# Antibody Fv variants against a DUF424 protein

The target is a DUF424 domain-containing protein from Methanosarcinales.

Target sequence: MYIKIYESELSILLAVCDRELIGKTVQGCGLKLEISEDFYKGELVDIPQVQAVLMEVTTANITGERSIEAAISCGAIDTDSVMDIGGVPHAQMFRV

Starting Fv, numbered sequentially along each chain: VH: QVQLQESGPGLVKPSETLSLTCTVSGFSDVKATWHWVRQAPGKGLEWLGVINIKGWRMYNTPFTSRLTISVDTSKNQFSLKLSSVTAADTAVYYCARSWALAFDHWGQGTLVTVSS VL: EIVLTQSPDFQSVTPKEKVTITCRASQSVGRSLHWYQQKPDQSPKLLIKHASTLDSGIPSRFSGSGSGTDFTLTINSLEAEDAATYYCQQSILFPWTFGQGTKLEIK

Modelled complex:
Amino acid sequence: MYIKIYESELSILLAVCDRELIGKTVQGCGLKLEISEDFYKGELVDIPQVQAVLMEVTTANITGERSIEAAISCGAIDTDSVMDIGGVPHAQMFRV
Amino acid sequence: QVQLQESGPGLVKPSETLSLTCTVSGFSDVKATWHWVRQAPGKGLEWLGVINIKGWRMYNTPFTSRLTISVDTSKNQFSLKLSSVTAADTAVYYCARSWALAFDHWGQGTLVTVSS
Amino acid sequence: EIVLTQSPDFQSVTPKEKVTITCRASQSVGRSLHWYQQKPDQSPKLLIKHASTLDSGIPSRFSGSGSGTDFTLTINSLEAEDAATYYCQQSILFPWTFGQGTKLEIK
């Protein structure tokens, strides 16, 4: 999985994406998502590293079956917040 | 204070491209997302799509083939282009900020009329 | 997509009365349900976020409640300035959707 961390003065955003999805565009269920290299392609890491970072950040953008499964299993997101876009699961995590 | 202001032509001919820009004071927060929402005269609110300052974007169907949302951080702007417009695209167009998943700041809105 | 259905569509109200507006979601949205006020010729204004949290600067006569599929906006003592259209909005899943609106008029 790729992770990329974005920082601004008061905020941190984690982008998480399954490796094989980079560069694809997916459509389904009334949505279109561009899985852009510029946004998602960062450091290649394994599941424990993804979960460790998810527990430290308050906002994440998560795309792909493996990335979503990792986020559910560590409690970062609920299944109720996962959307399916052309067979690709996606979720947003936001904690205050 | 975050402030948003829409700008662009108020009249667009059918089959042409509607083009709007939202200028934002305070366009640096990576947790914020930036949205286009429209409201046809006398009707409710319709979500069009979202972008963040790093270029992640998503579009609502039925707009996926016609809609482009883009960001220019050097100008503190994000933009909307909607191609092949018809009278059904006549609406007030709002740009809005989402923080903590709620629309906490809105532009004033701009009416775009699609007419021959 | 998640459909939000508000009730009533329209209500004529007397100042100082208690007003209740409901929003029902076609599937659970948890607490990711927000309320907006829109006065004629103005942009929407956030009132209530996350079902029950008042946005900064919103008068305490406004309150929200609910979770899952059934939500309520309450105005405990209506003021004349509260004449507006009220919208609920969910942010649990894209596409984000709004209710059809509830118009309040002063009698």
């Amino acid at each position: 999985m790729y992770i990329k961390i974005y920082e601004s003065e008061l905020s941190i955003l984690l982008a998480v994406c399954d490796r094989e999805l980079i560069g694809k565009t997916v459509q389904g269920c009334g949505l279109k998502l561009e899985i852009s290299e510029d946004f998602y392609k960062g450091e290649l890491v394994d599941i424990p590293q993804v979960q460790a970072v998810l527990m430290e950040v308050t906002t994440a953008n998560i795309t792909g079956e493996r990335s979503i499964e990792a986020a559910i299993s560590c409690g970062a997101i609920d299944t109720d917040s996962v959307m399916d876009i052309g067979g690709v699961p996606h979720a947003q995590m936001f904690r205050v | 204070q975050v402030q948003l202001q829409e700008s662009g032509p108020g009249l667009v001919k059918p089959s042409e491209t509607l083009s709007l820009t939202c200028t934002v004071s305070g366009f640096s927060d990576v947790k914020a997302t930036w949205h286009w929402v429209r409201q046809a005269p006398g009707k409710g609110l319709e979500w069009l799509g979202v972008i963040n300052i790093k270029g992640w974007r998503m579009y609502n169907t039925p707009f996926t083939s016609r809609l482009t949302i883009s960001v220019d951080t050097s100008k503190n702007q994000f933009s909307l282009k909607l191609s092949s417009v018809t009278a059904a695209d006549t609406a007030v167009y709002y740009c809005a900020r989402s923080w903590a998943l709620a629309f906490d700041h809105w532009g004033q809105g701009t009416l775009v009329t699609v007419s021959s | 997509e998640i459909v939000l259905t508000q009730s009533p569509d329209f209500q004529s109200v007397t100042p100082k009365e208690k007003v209740t507006i409901t929003c029902r979601a076609s599937q659970s949205v948890g607490r990711s349900l927000h309320w907006y006020q829109q006065k004629p010729d103005q942009s929407p204004k956030l009132l209530i976020k996350h079902a029950s949290t008042l946005d900064s600067g919103i008068p305490s006569r406004f309150s929200g409640s609910g979770s899952g599929t059934d939500f309520t906006l309450t105005i405990n003592s209506l003021e004349a300035e509260d004449a507006a259209t009220y919208y609920c909005q969910q942010s649990i899943l894209f596409p984000w959707t709004f209710g059809q609106g509830t118009k309040l008029e002063i009698k």

All structures and binding effects here are computed, not measured.

## The VH loops and CDR-L3

How does VH A100K, at a CDR-H3 alanine resting on target F94, affect recognition of the target? Predicted recognition suffers badly, so the starting design remains the template, the design on which swaps are made. The variant has no reliable pose, but a long, charged lysine probably cannot fit where a methyl group meets an aromatic ring.

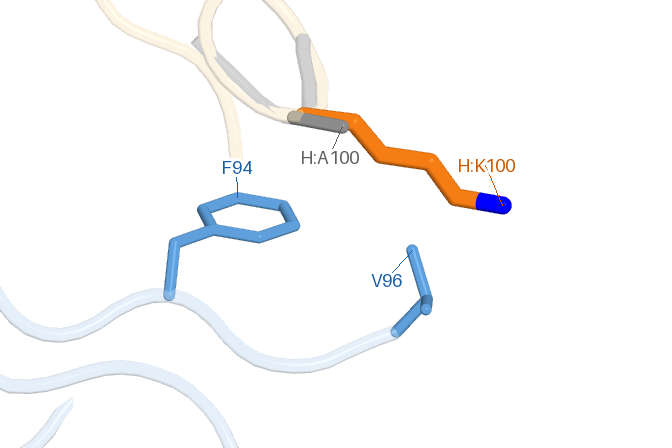
VH A100K laid onto the template's pose, with the old side chain in gray, the new in orange, and target F94 and V96 in blue. Dashes in these pictures mark polar contacts in a single prediction; the text goes by what most predictions agree on, which may be fewer bonds.

VH M58 lies against target L31, L33, I85 and H90; is VH M58W likely to gain or lose affinity? It is predicted to lose a great deal, and is dropped. No dependable pose emerges. This largely hydrophobic patch may accommodate a flexible methionine but not a broad, rigid indole.

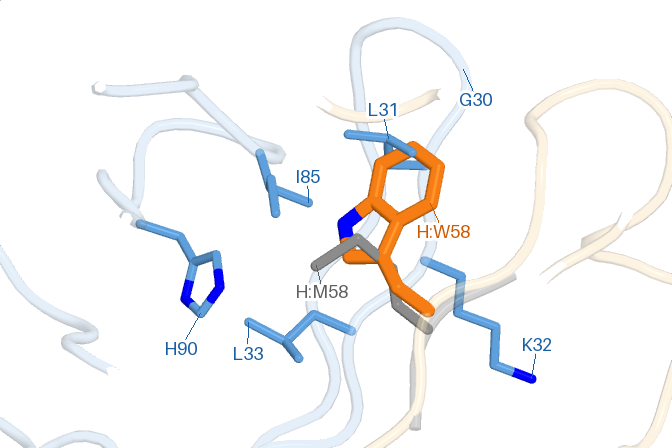
VH M58W laid onto the template's pose, among target L31, L33, I85 and H90.

VH V30 nestles among target Y6, E7, S8, S11, I12 and L13, while VL L93 meets target S81 and M83. What does VH V30S/VL L93V do to affinity? Computed affinity falls sharply, and the template stands. Both swaps trim nonpolar surface, which could loosen packing, but the pose is uncertain and neither can be blamed alone.

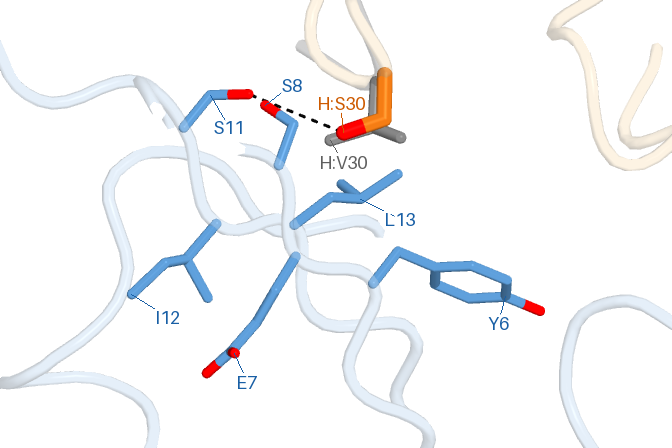
VH V30S with target Y6, S8, S11 and L13.

VH S28 grazes target S8, and VL F94 presses on target L31, M83 and Q92. Is VH S28D/VL F94L a poorer binder than the template? Yes, it is predicted to be far poorer, and is set aside. It cannot be placed with confidence; the lost ring, the added charge or both could be responsible.

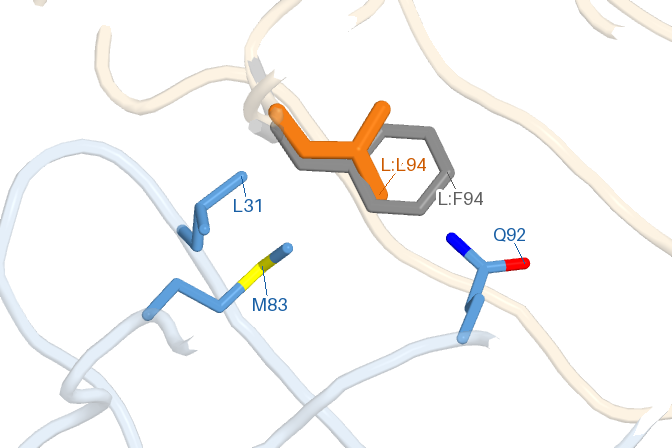
VL F94L with target L31, M83 and Q92.

What happens to recognition with VH R57H, which replaces an arginine salt-bridged to target E34? Modelled recognition looks essentially the same, and the template keeps arginine. Histidine finds no lasting contact and the Fv sits differently. The bridge may be dispensable, though the changed pose clouds that inference.

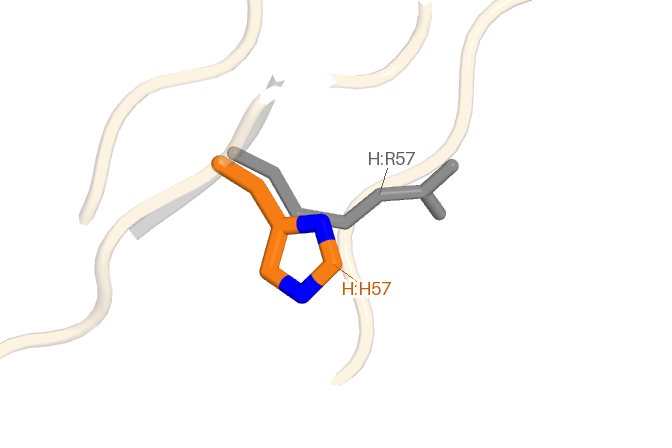
VH R57H, with the old binder laid onto the new pose and no target residue near enough to draw.

## CDR-L1, CDR-H1 and CDR-L3

VL G30 has no stable contact with the target; should VL G30Q gain or lose affinity? It is predicted to gain, and becomes the template. The glutamine hydrogen-bonds to target D78 and D80, probably because its amide can reach acidic partners that glycine cannot. VL I92 also settles against target D80, while VH R57 loses its packing against target E34.

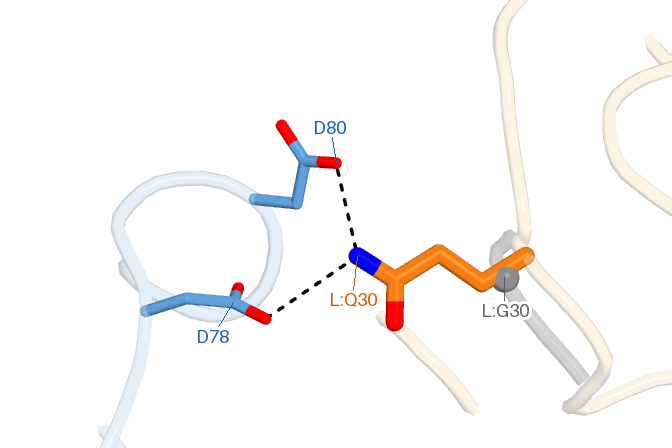
VL G30Q with target D78 and D80.

How does affinity respond to VH T33Q, at a threonine with no regular partner on the target? Predicted affinity increases greatly, and this variant is the new template. The glutamine hydrogen-bonds to target Q92, suggesting that its extra length spans a gap threonine leaves open. Nearby, VH V30 gains packing against target Y6, and VH S28 loses a backbone hydrogen bond to target S8.

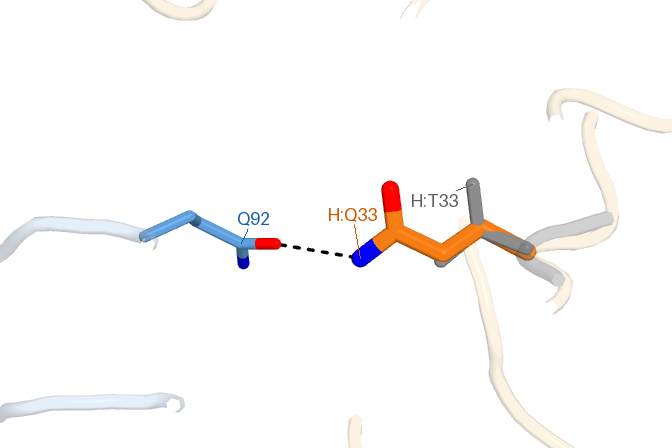
VH T33Q with target Q92.

VH K31 lies along target S11, T59 and F94 and hydrogen-bonds to target T58, while VL L93 covers target S81, V82 and M83. Is VH K31G/VL L93K a poorer binder than the template? No, it is predicted to be far better, and both swaps carry forward.

The glycine backbone hydrogen-bonds to target S11, and the new lysine retains only target M83. VH D29 gains contact with target S8 and L10, including a hydrogen bond to the latter's backbone, while VH V30 gives up packing against target E7, S8 and S11. Glycine may let CDR-H1 reseat itself, but the credit cannot be divided between the swaps.

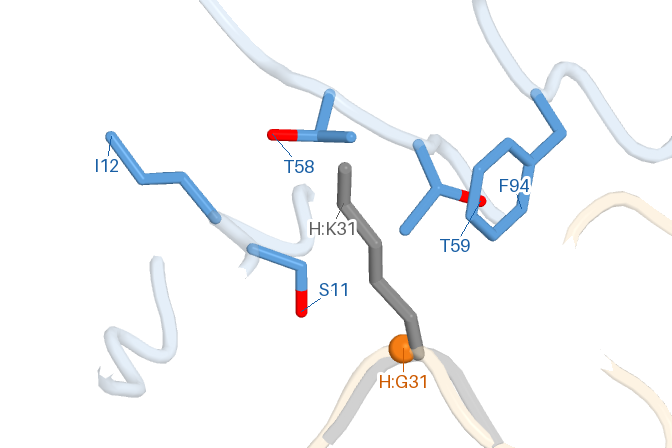
VH K31G with target S11, T58, T59 and F94.

## CDR-H2 and the VL loops

With VH R57 bridging to target E34 and VL K93 leaning on target M83, how does VH R57K/VL K93W affect recognition? Predicted recognition suffers greatly, so neither swap is kept. VH K57 loses the bridge and only brushes target K32 and L33. The tryptophan covers target S81, V82 and M83 and hydrogen-bonds to the backbone of target D80, yet CDR-H1 reverts to its earlier contacts. That shift or the lost bridge may outweigh the added packing; neither swap is tested alone.

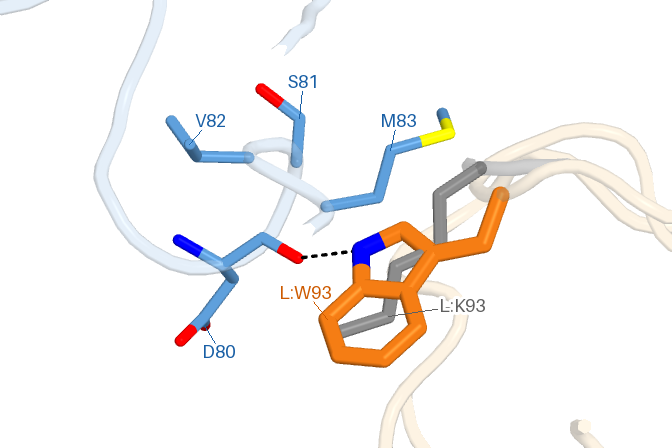
VL K93W with target D80, S81, V82 and M83.

Is VH K54H, at a lysine lying against target Y6 and F39, likely to gain or lose affinity? Probably neither: computed affinity holds, and the template is unchanged. Histidine meets the same aromatic residues, which seem to accept a ring as readily as lysine's hydrocarbon stem.

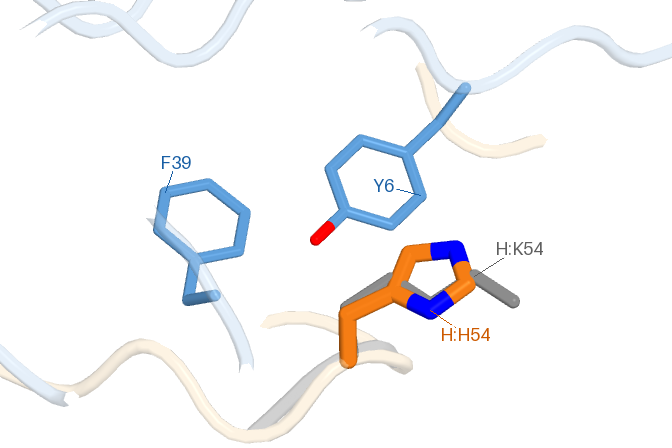
VH K54H with target Y6 and F39.

What is the effect on affinity of VL P95A, where the proline touches target L31? The prediction shows no discernible effect, and proline stays. Alanine hardly reaches that leucine, suggesting that this contact contributes little.

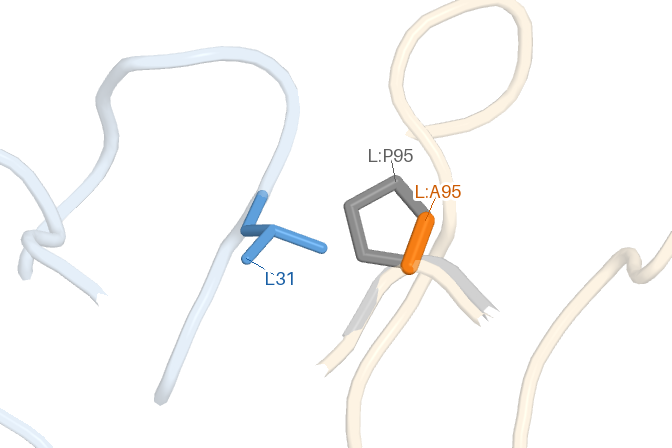
VL P95A with target L31.

VL S28 just skims target D80; is VL S28E a poorer binder than the template? No, it is modelled as equivalent, and is not adopted. The glutamate lies against target D80, bringing like charges together, and VL Q30 loses packing against target D78 and D80. The new contact may roughly offset those costs.

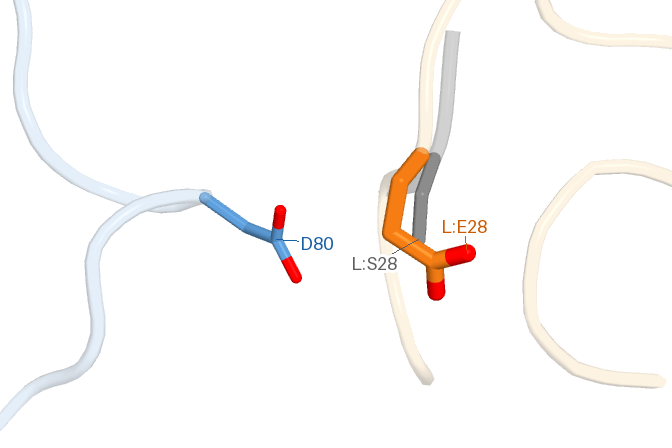
VL S28E with target D80.

How does recognition fare with VL F94V, which removes the ring set against target L31, M83 and Q92? Predicted recognition suffers severely, and the template keeps phenylalanine. Valine still reaches target L31 and M83 but not Q92, and CDR-H1 slips back to its earlier contacts. A large side chain appears necessary here, consistent with the paired trial that included VL F94L.

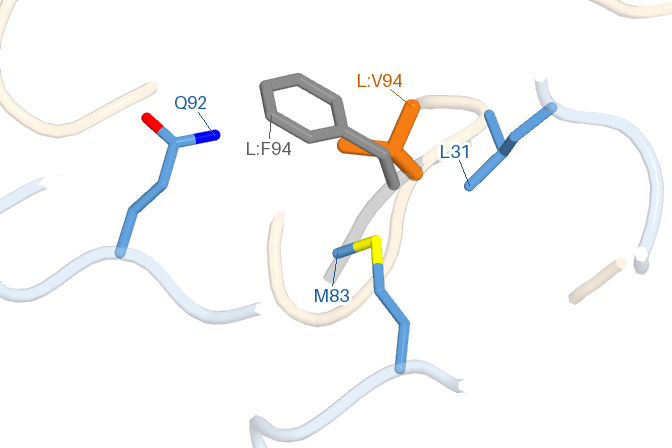
VL F94V with target L31, M83 and Q92.

## Around target F94, L31 and K32

VH L101 rests on target F94; would VH L101F gain or lose affinity? Likely neither, as predicted affinity holds and leucine is retained. The ring spreads across target Q92, M93 and F94, and the contacts do not explain why that brings no benefit.

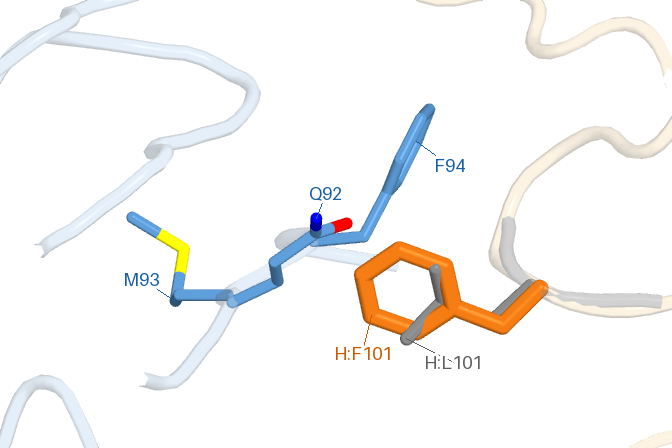
VH L101F with target Q92, M93 and F94.

What does VL P95N, a polar replacement for the proline beside target L31, do to affinity? Computed affinity shows no clear change, so the template stands. Asparagine only grazes the leucine, VH R57 loses its bridge to target E34, and VH M58 leaves target H90. That bridge also disappears with VL P95A, again suggesting it matters little.

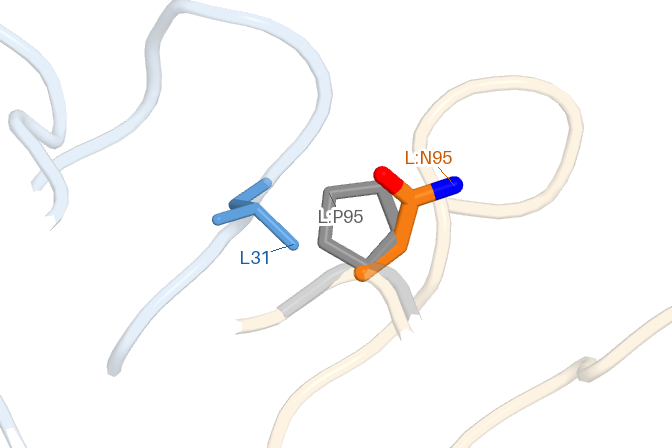
VL P95N with target L31.

VH Y59 makes a backbone-to-backbone hydrogen bond with target K32. Is VH Y59T a poorer binder than the template? No, it is predicted to be equivalent, and tyrosine stays. Threonine preserves the bond, presumably because it depends on the main chain and not on the ring.

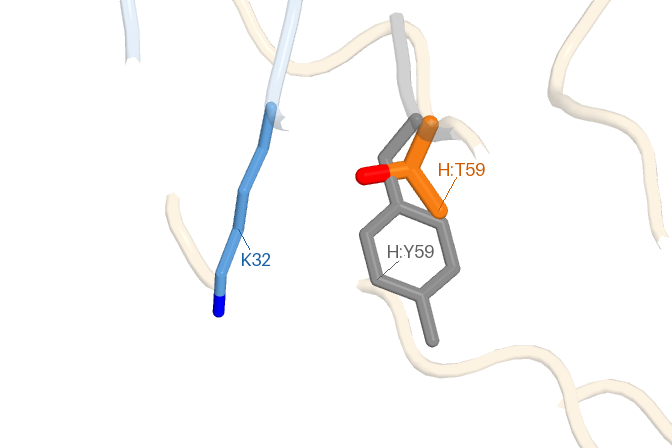
VH Y59T with target K32.

## The whole interface

The best design overall carries VH K31G/T33Q and VL G30Q/L93K, and is predicted to bind far better than the start.

Final Fv: VH: QVQLQESGPGLVKPSETLSLTCTVSGFSDVGAQWHWVRQAPGKGLEWLGVINIKGWRMYNTPFTSRLTISVDTSKNQFSLKLSSVTAADTAVYYCARSWALAFDHWGQGTLVTVSS VL: EIVLTQSPDFQSVTPKEKVTITCRASQSVQRSLHWYQQKPDQSPKLLIKHASTLDSGIPSRFSGSGSGTDFTLTINSLEAEDAATYYCQQSIKFPWTFGQGTKLEIK

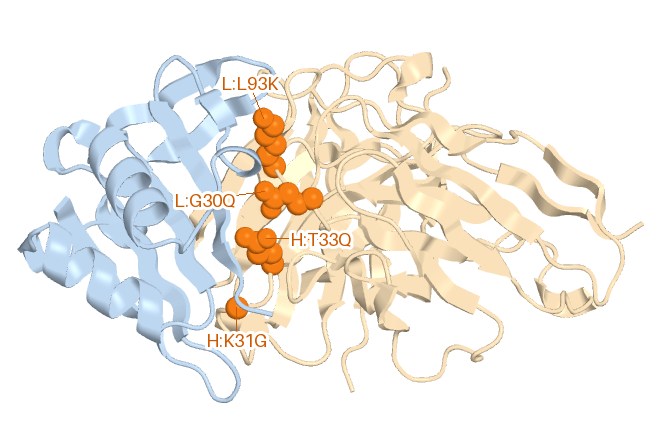
The final complex, with the target in pale blue, the binder in pale orange and side chains that differ from the start as orange spheres.

What does this target want from a binder? The predictions favor neutral hydrogen-bonding side chains long enough to reach its polar groups: glutamine at VH 33 for target Q92, and at VL 30 for target D78 and D80. They also favor VH G31 with VL K93, supported only as a pair.

The hydrophobic contacts appear to need closely matched sizes: a large aromatic ring at VL 94, flexible methionine at VH 58 and small alanine at VH 100. VH V30 sits against target Y6 and L13, and VH W56 against target L33, F39 and Y40, although the valine is never swapped alone and the tryptophan is untested.

VH 54, 59 and 101 and VL 28 and 95 tolerate the swaps tried without improving, as does VH 57 with histidine. The predictions argue against shrinking VL F94, placing tryptophan at VH 58 or lysine at VH 100, and using the pairs VH V30S/VL L93V or VH R57K/VL K93W. Extra contact alone does not ensure better predicted binding.